The target was a DUF4442 domain-containing protein from an Acidobacteriota bacterium, possibly just one domain of it. Its site comprised two helical stretches, their adjoining loops and a nearby strand.

Target sequence: MYIGALVVGAEVAAGLMAWRRIDESGVPINLLFKDIRGDFLRRPDADVFFTCTEGKEIDRLVEKAAETGERQEMPLNIIVTVPSTAGDDPVARFTMTLTIKKK

Starting antibody Fv: VH: QVQLVESGPEMRKPGESLKISCKTSGYNFLDHWIAWVRQLPGKGLQWMGIIIPRNGRTRYHPSVQGHVTMSTDSSLTTAYLQWSSLKASDTGIYYCARINGEGKRPFVMDSWGQGTLVTVSS VL: DIQLTQSPDSLAVSLGERATINCKSSQSLLLDNKNIKLLAWYQHKSGQPPKLLFFWADKRESGVSDRFSGSGSGTDFTLTIDNLQAEDVALYYCQHTSIRLYNFGQGTKLEIK

This is the structural model for those sequences.
Amino acid sequence: MYIGALVVGAEVAAGLMAWRRIDESGVPINLLFKDIRGDFLRRPDADVFFTCTEGKEIDRLVEKAAETGERQEMPLNIIVTVPSTAGDDPVARFTMTLTIKKK
Amino acid sequence: QVQLVESGPEMRKPGESLKISCKTSGYNFLDHWIAWVRQLPGKGLQWMGIIIPRNGRTRYHPSVQGHVTMSTDSSLTTAYLQWSSLKASDTGIYYCARINGEGKRPFVMDSWGQGTLVTVSS
Amino acid sequence: DIQLTQSPDSLAVSLGERATINCKSSQSLLLDNKNIKLLAWYQHKSGQPPKLLFFWADKRESGVSDRFSGSGSGTDFTLTIDNLQAEDVALYYCQHTSIRLYNFGQGTKLEIK
């Protein structure tokens, strides 16, 4: 199902980006997504791309978690596009709550 | 008791290689980071880089990127700093320091080695 | 890129008096939590390794005399030594301390007048 595939894709994209930033920090941090909300705007008809541009915000969140030892949270926004047929127009949008805590 | 013991003084000529060591004890080596800090003649303390023993990742200060290599040996609880080709401008005192990476303390250099004098001259 | 500038470069203070050392940062050192200031102070006595005095600008490390105090926020920080003793003769450094960057100030030499 197109919807299920897009949900999995959004989770993987967000998870990999967040895990990469945590791994690069060198600090042992647990990662979880509390929730996911999706808006499905049109059916994708070619290869899909997932974009999250909040890398700097994730880095700041990681530093707070590392320095304080307290649980830190932020929303992440994932935009889904089909550049070959729809250019920059989104076919879906996801918002996920990233929650992290120093181990 | 946390202790960092550095290797003894070194004398070299420009172009020679060198590897100095920092033997640690009194804490879990994999739970904390190691920094290298130098003091060149007439200069203050300069951060050179950090190494994360658990995964081997390094971060170098731009002024020494590509000039030095940091490494660790976890079985010996030892950190290393090495040059493949020394310059006269490398003459100075080299400290290792522990960065607290465990628990509730901030990421600061809370324990230091005694320093290694490196002299590079013709 | 964060630069730390200490002032003065050198000072001489009479025994029993107050010494004041300033550190200014090119960028704010506040973590988004207002209680966390990513600055440390070190004492470096001749013939000894450096010694941590303060972390988070104003949190005294264990074993540091209460004659020392740290203060400041944002970009302006101060190390104060009350009732100066001969044993306080040293170089003093501020340091930006993040999980990624550890730049020192240029140092301040403290002497007895």

All structures and outcomes here were computed, and none came from an assay. Numbering is sequential along each chain. Antibody residues are marked heavy or light, and unmarked residues are the target's.

## Trial 1

In heavy P106V + light N35K + light W56H, the CDR-H3 proline had grazed E67, the CDR-L1 asparagine had no stable contact, and the CDR-L2 tryptophan had hydrogen-bonded to E67. The variant came out far behind the start in the prediction. No reliable pose emerged, leaving the cause open.

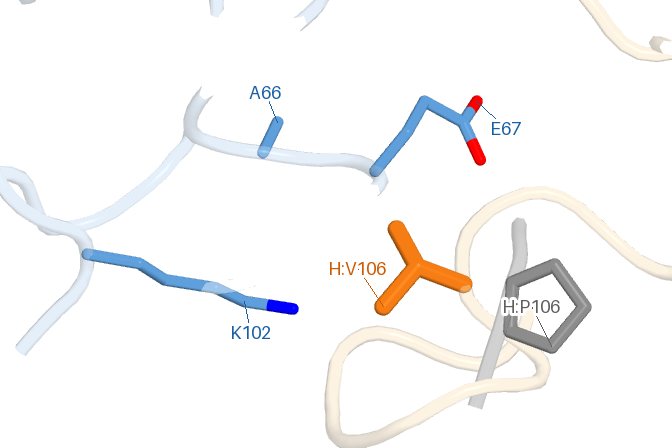
Heavy P106V overlaid on the earlier pose near A66, E67 and K102, with the old side chain gray, the new orange and target residues blue. Only one of the repeated predictions is pictured each time, with dashes for its possible hydrogen bonds; a bond that most other predictions lack is treated as absent in the text.

## Trial 2

Heavy R57P + light L31I + light I36A replaced a CDR-H2 arginine that paired with D23 and lay against E24, a leucine on K64 and E67, and an isoleucine brushing T68. The calculation strongly disfavored it and could not place it confidently. Proline cannot form the salt bridge and may have strained the loop.

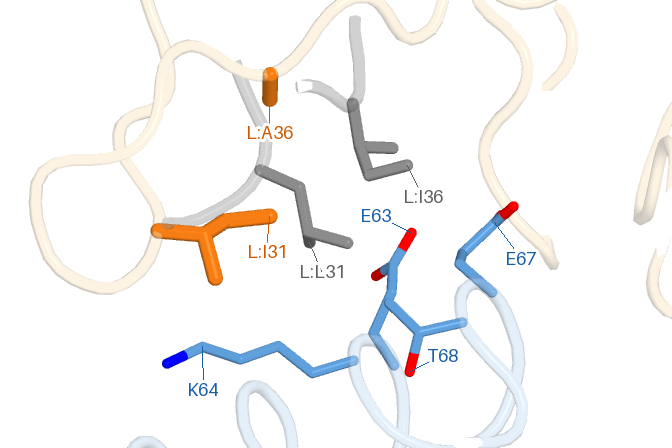
Light L31I + light I36A overlaid on the earlier pose near K64, E67 and T68.

## Trial 3

Heavy G103R + heavy P106V changed a glycine whose backbone hydrogen-bonded to K102 and the proline near E67. This fell far behind in the prediction, with no dependable pose. Replacing both together might have reshaped CDR-H3.

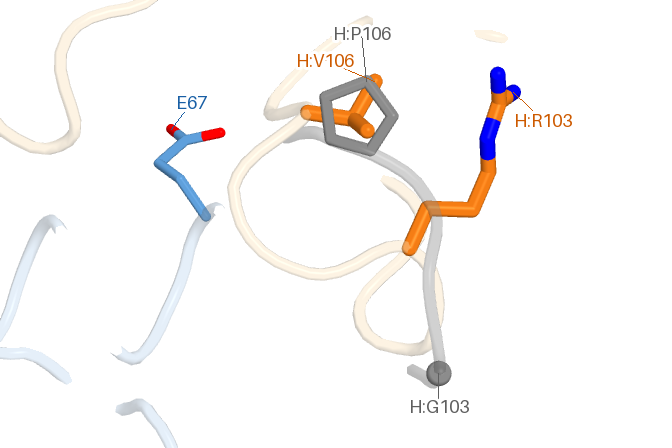
Heavy G103R + heavy P106V overlaid on the earlier pose near E67.

## Trial 4

Heavy P106V + light W56H revisited the proline and tryptophan beside E67. It was heavily disfavored by the calculation, and its placement was uncertain. Light N35K was therefore not needed for such a drop. The shorter histidine perhaps reached E67 poorly, though neither change was isolated.

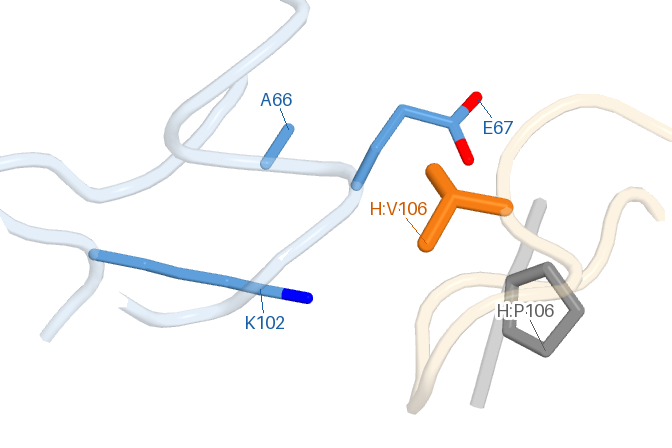
Heavy P106V with A66, E67 and K102.

## Trial 5

Heavy N100S + light L38R + light I99L changed an asparagine without lasting contacts, a CDR-L1 leucine against E67, and a CDR-L3 isoleucine against V27 and E63. The variant came out ahead in the prediction, and all three changes were carried forward.

Light R38 formed a salt bridge with E67, light L99 added A66 to its packing, and heavy S100 stayed off the interface. Heavy W33 and heavy N55 gained hydrogen bonds to the target backbone, while heavy R57 lost its bridge to D23. A positive charge plausibly suited E67 better than leucine had, although the credit was shared.

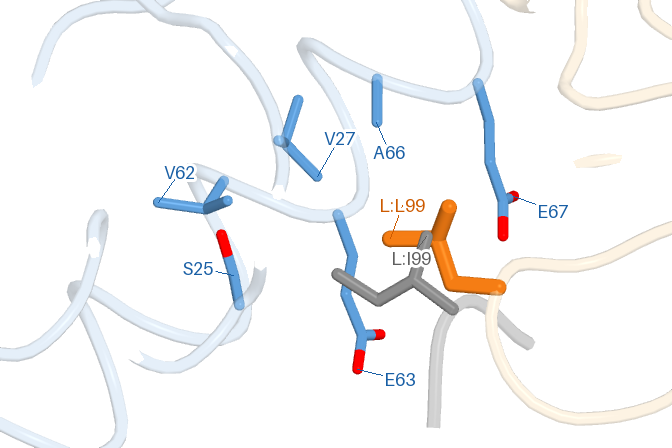
Light I99L with V27, E63, A66 and E67.

## Trial 6

Heavy R57N + heavy K104H + light R38Y altered residues that respectively rested on E24, paired with E70 and paired with E67. The prediction put it far behind the best design so far, without a trustworthy pose. Removing three positive charges facing acidic residues was a likely cause.

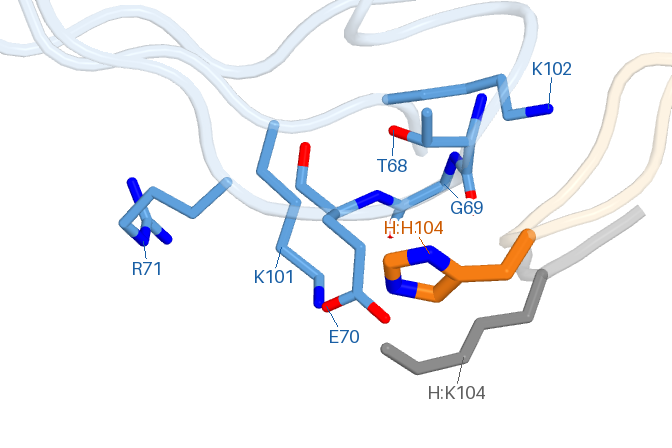
Heavy K104H overlaid on the earlier pose near G69, E70 and K102.

## Trial 7

In heavy R57G + light L31I, the arginine had lain against E24 and the leucine had only skimmed E67 and T68. The calculation disfavored this by a wide margin and found no convincing pose. Glycine offered nothing to put against E24, though branching at light position 31 could also have mattered.

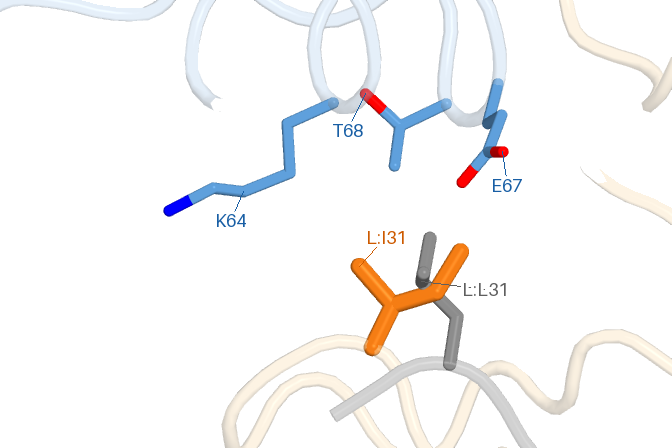
Light L31I with K64, E67 and T68.

## Trial 8

Heavy W33H + heavy G103P + heavy K104G replaced the CDR-H1 tryptophan that covered G26 and V27 and bonded to the G26 backbone, the glycine bonded to K102 and K103, and the lysine paired with E70. It came out behind in the prediction.

The pose shifted. Heavy H33 touched G26 and bonded to the S25 backbone, heavy P103 met G69, and heavy G104 bonded backbone to backbone with E67. Both heavy H33 and heavy F107 now missed V27. That lost hydrophobic cover, along with proline's missing backbone NH, may have outweighed the gains.

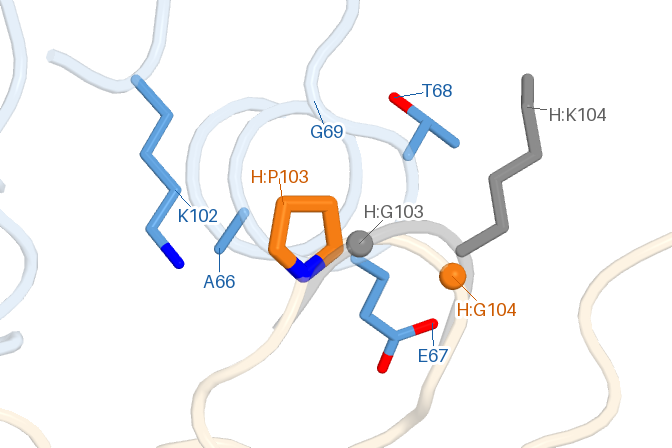
Heavy G103P + heavy K104G near E67, G69 and K102, with the old binder overlaid on the new pose.

## Trial 9

Heavy G101H + heavy F107Y + light R38N changed a glycine bonded to K102 through its backbone, a phenylalanine against V27, A66 and K102, and the arginine paired with E67. This landed far behind in the prediction, with no settled pose. Losing the salt bridge or pushing a hydroxyl into a nonpolar contact could have explained it.

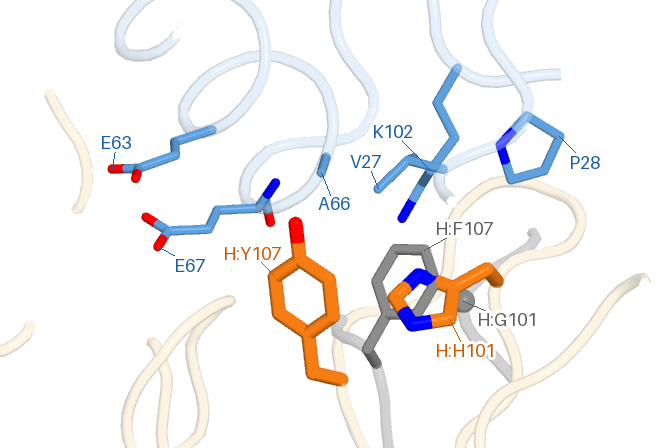
Heavy F107Y + heavy G101H with V27, A66 and K102.

## Trial 10

Heavy G101L + heavy G103R put side chains on two glycines whose backbones bonded to K102, the second also to K103. The calculation favored the pair, and both were kept.

Heavy L101 preserved its backbone bond. Heavy R103 lay against G69 and bonded to the G69 and K102 backbones, despite the nearby positive K101. Heavy R57 regained its D23 bridge, while heavy K104 lost its E70 bridge. Arginine's reach to backbone carbonyls probably helped. Since heavy G103R had also appeared in trial 3, its effect apparently depended on the accompanying residues.

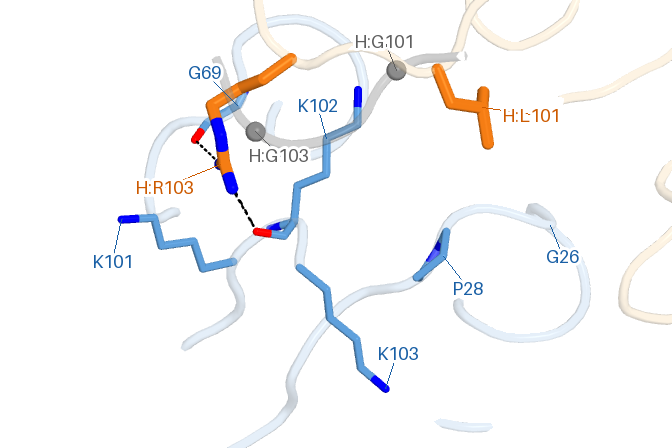
Heavy G103R + heavy G101L with G69, K101 and K102.

## Trial 11

Heavy R57L + heavy R103Y + light R100S removed three arginines, which had respectively paired with D23, bonded to the G69 and K102 backbones, and paired with E24. The variant was strongly disfavored by the calculation and could not be positioned reliably. Stripping charge from beside D23 and E24 may have contributed.

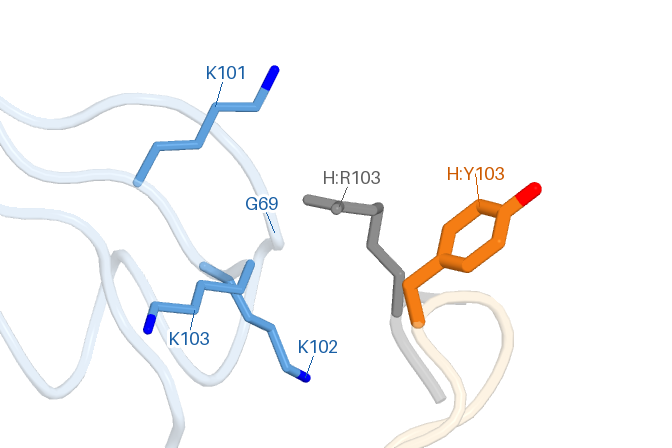
Heavy R103Y overlaid on the earlier pose near G69, K101 and K102.

## Trial 12

In heavy R59L + light K34R + light R38A, the first residue had bonded to the E24 and S25 backbones, the second had paired with E70, and the third with both E63 and E67. The prediction left it far behind, its pose unresolved. The leucine and alanine side chains cannot make those polar contacts, making them likelier culprits than the conservative lysine swap.

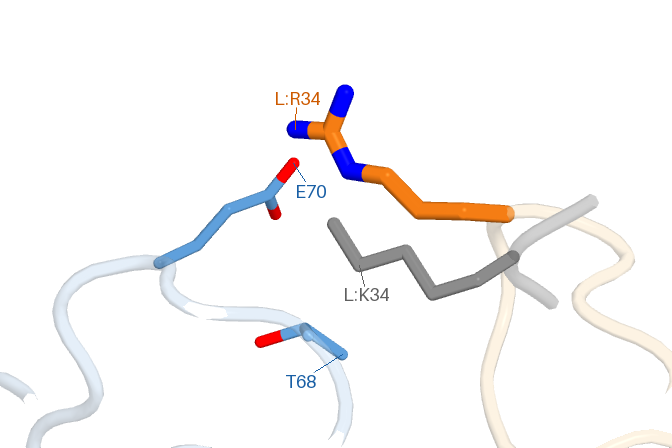
Light K34R overlaid on the earlier pose near T68 and E70.

## Trial 13

Heavy L101Y + heavy P106V + light L99N changed the leucine bonded to K102, the proline now resting on E67, and a leucine that touched S25 and E63 and bonded to E67 through its backbone. The calculation sharply disfavored it, yielding no credible pose. Polar asparagine may have fitted poorly where leucine had nestled between the helices.

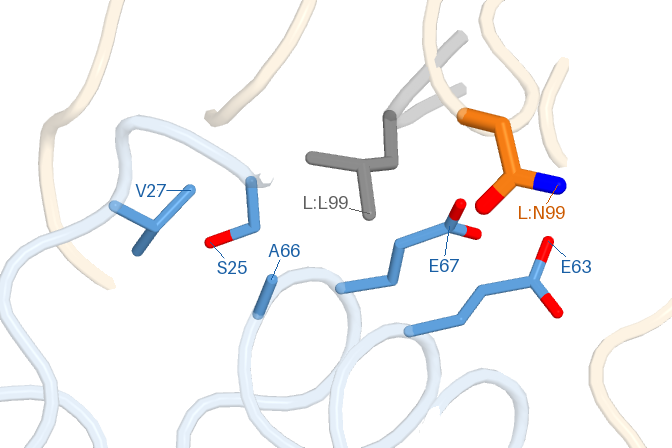
Light L99N overlaid on the earlier pose near S25, E63 and E67.

## Trial 14

Light L30Y + light L101D changed two residues with no persistent target contact. It came out behind the best design so far in the prediction. Neither replacement engaged the target either, so direct contacts did not explain the result. An indirect effect was possible, as heavy N55, heavy L101 and heavy P106 lost contacts while others appeared.

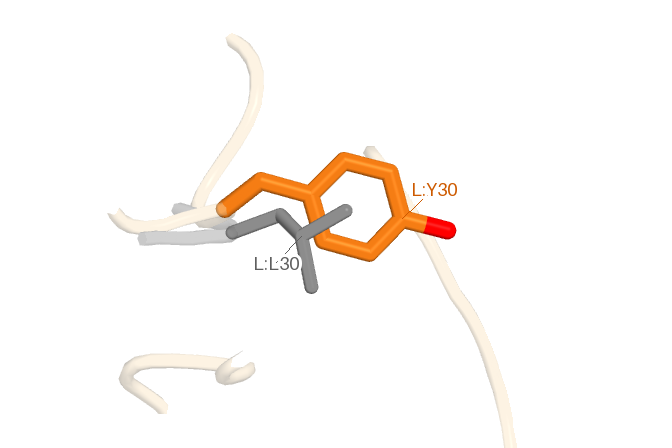
Light L30Y, with no target residue near enough to draw.

## Trial 15

Heavy P106V + light K34D + light R100Y replaced the proline on E67, the lysine paired with E70 and the arginine paired with E24. The combination was favored by the calculation and carried forward.

Heavy V106 packed against both A66 and E67, while light Y100 bonded to the S25 backbone and lay against D59. Heavy K104 gained a backbone bond with E67. The new packing and hydrogen bonds presumably outweighed two lost salt bridges and the placement of light D34 near the like-charged E67. Heavy P106V, present in several unfavorable variants, was evidently acceptable in this setting.

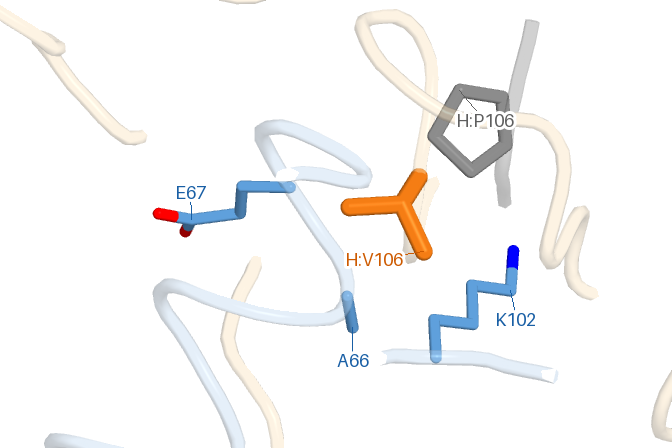
Heavy P106V with A66, E67 and K102.

## Trial 16

Light D32L + light L99S + light Y100F changed an aspartate paired with R60, the leucine against S25, V62 and E63, and the tyrosine bonded to S25. It came out far behind in the prediction, with no firm pose. Giving up a charge, nonpolar bulk and a hydroxyl together probably cost too much.

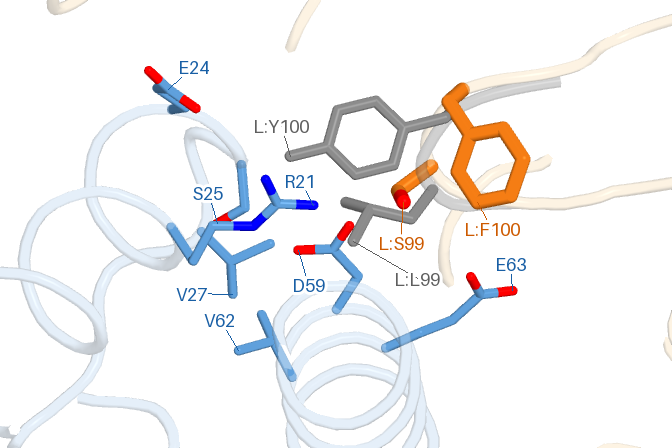
Light L99S + light Y100F with S25, D59, V62 and E63.

## What the predictions favored

The best design overall came from trial 15, with heavy N100S + G101L + G103R + P106V and light K34D + L38R + I99L + R100Y. It finished far ahead of the start in the prediction, with moderate confidence in its modelled interface.

Final sequence: VH: QVQLVESGPEMRKPGESLKISCKTSGYNFLDHWIAWVRQLPGKGLQWMGIIIPRNGRTRYHPSVQGHVTMSTDSSLTTAYLQWSSLKASDTGIYYCARISLERKRVFVMDSWGQGTLVTVSS VL: DIQLTQSPDSLAVSLGERATINCKSSQSLLLDNDNIKRLAWYQHKSGQPPKLLFFWADKRESGVSDRFSGSGSGTDFTLTIDNLQAEDVALYYCQHTSLYLYNFGQGTKLEIK

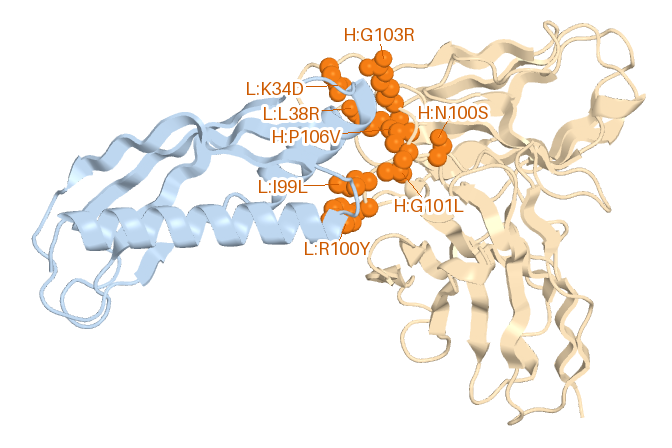
The final complex, with the target pale blue, the binder pale orange and changed side chains as orange spheres.

Because changes always came in groups, individual preferences remained inferences. The predictions favored complementary charges along the helices: light R38 against E63 and E67, heavy R57 against D23, and light D32 against R60. They also favored side chains able to hydrogen-bond to the target backbone from D23 to S25, namely heavy N55, heavy R59 and light Y100.

Packing called for bulky or nonpolar residues: heavy W33 over G26 and V27, heavy L101 on V27, heavy V106 on A66 and E67, light W56 on E67, and light L99 against S25, V62 and E63. Heavy R103 lay along T68 and G69, while the CDR-H3 backbone bonded to K102 and E67.

The changes to avoid, each seen only in disfavored combinations, were neutral replacements for heavy R57 or light R38, small polar residues at light position 99, and histidine in place of either interface tryptophan. Salt bridges to E70 and E24 appeared dispensable.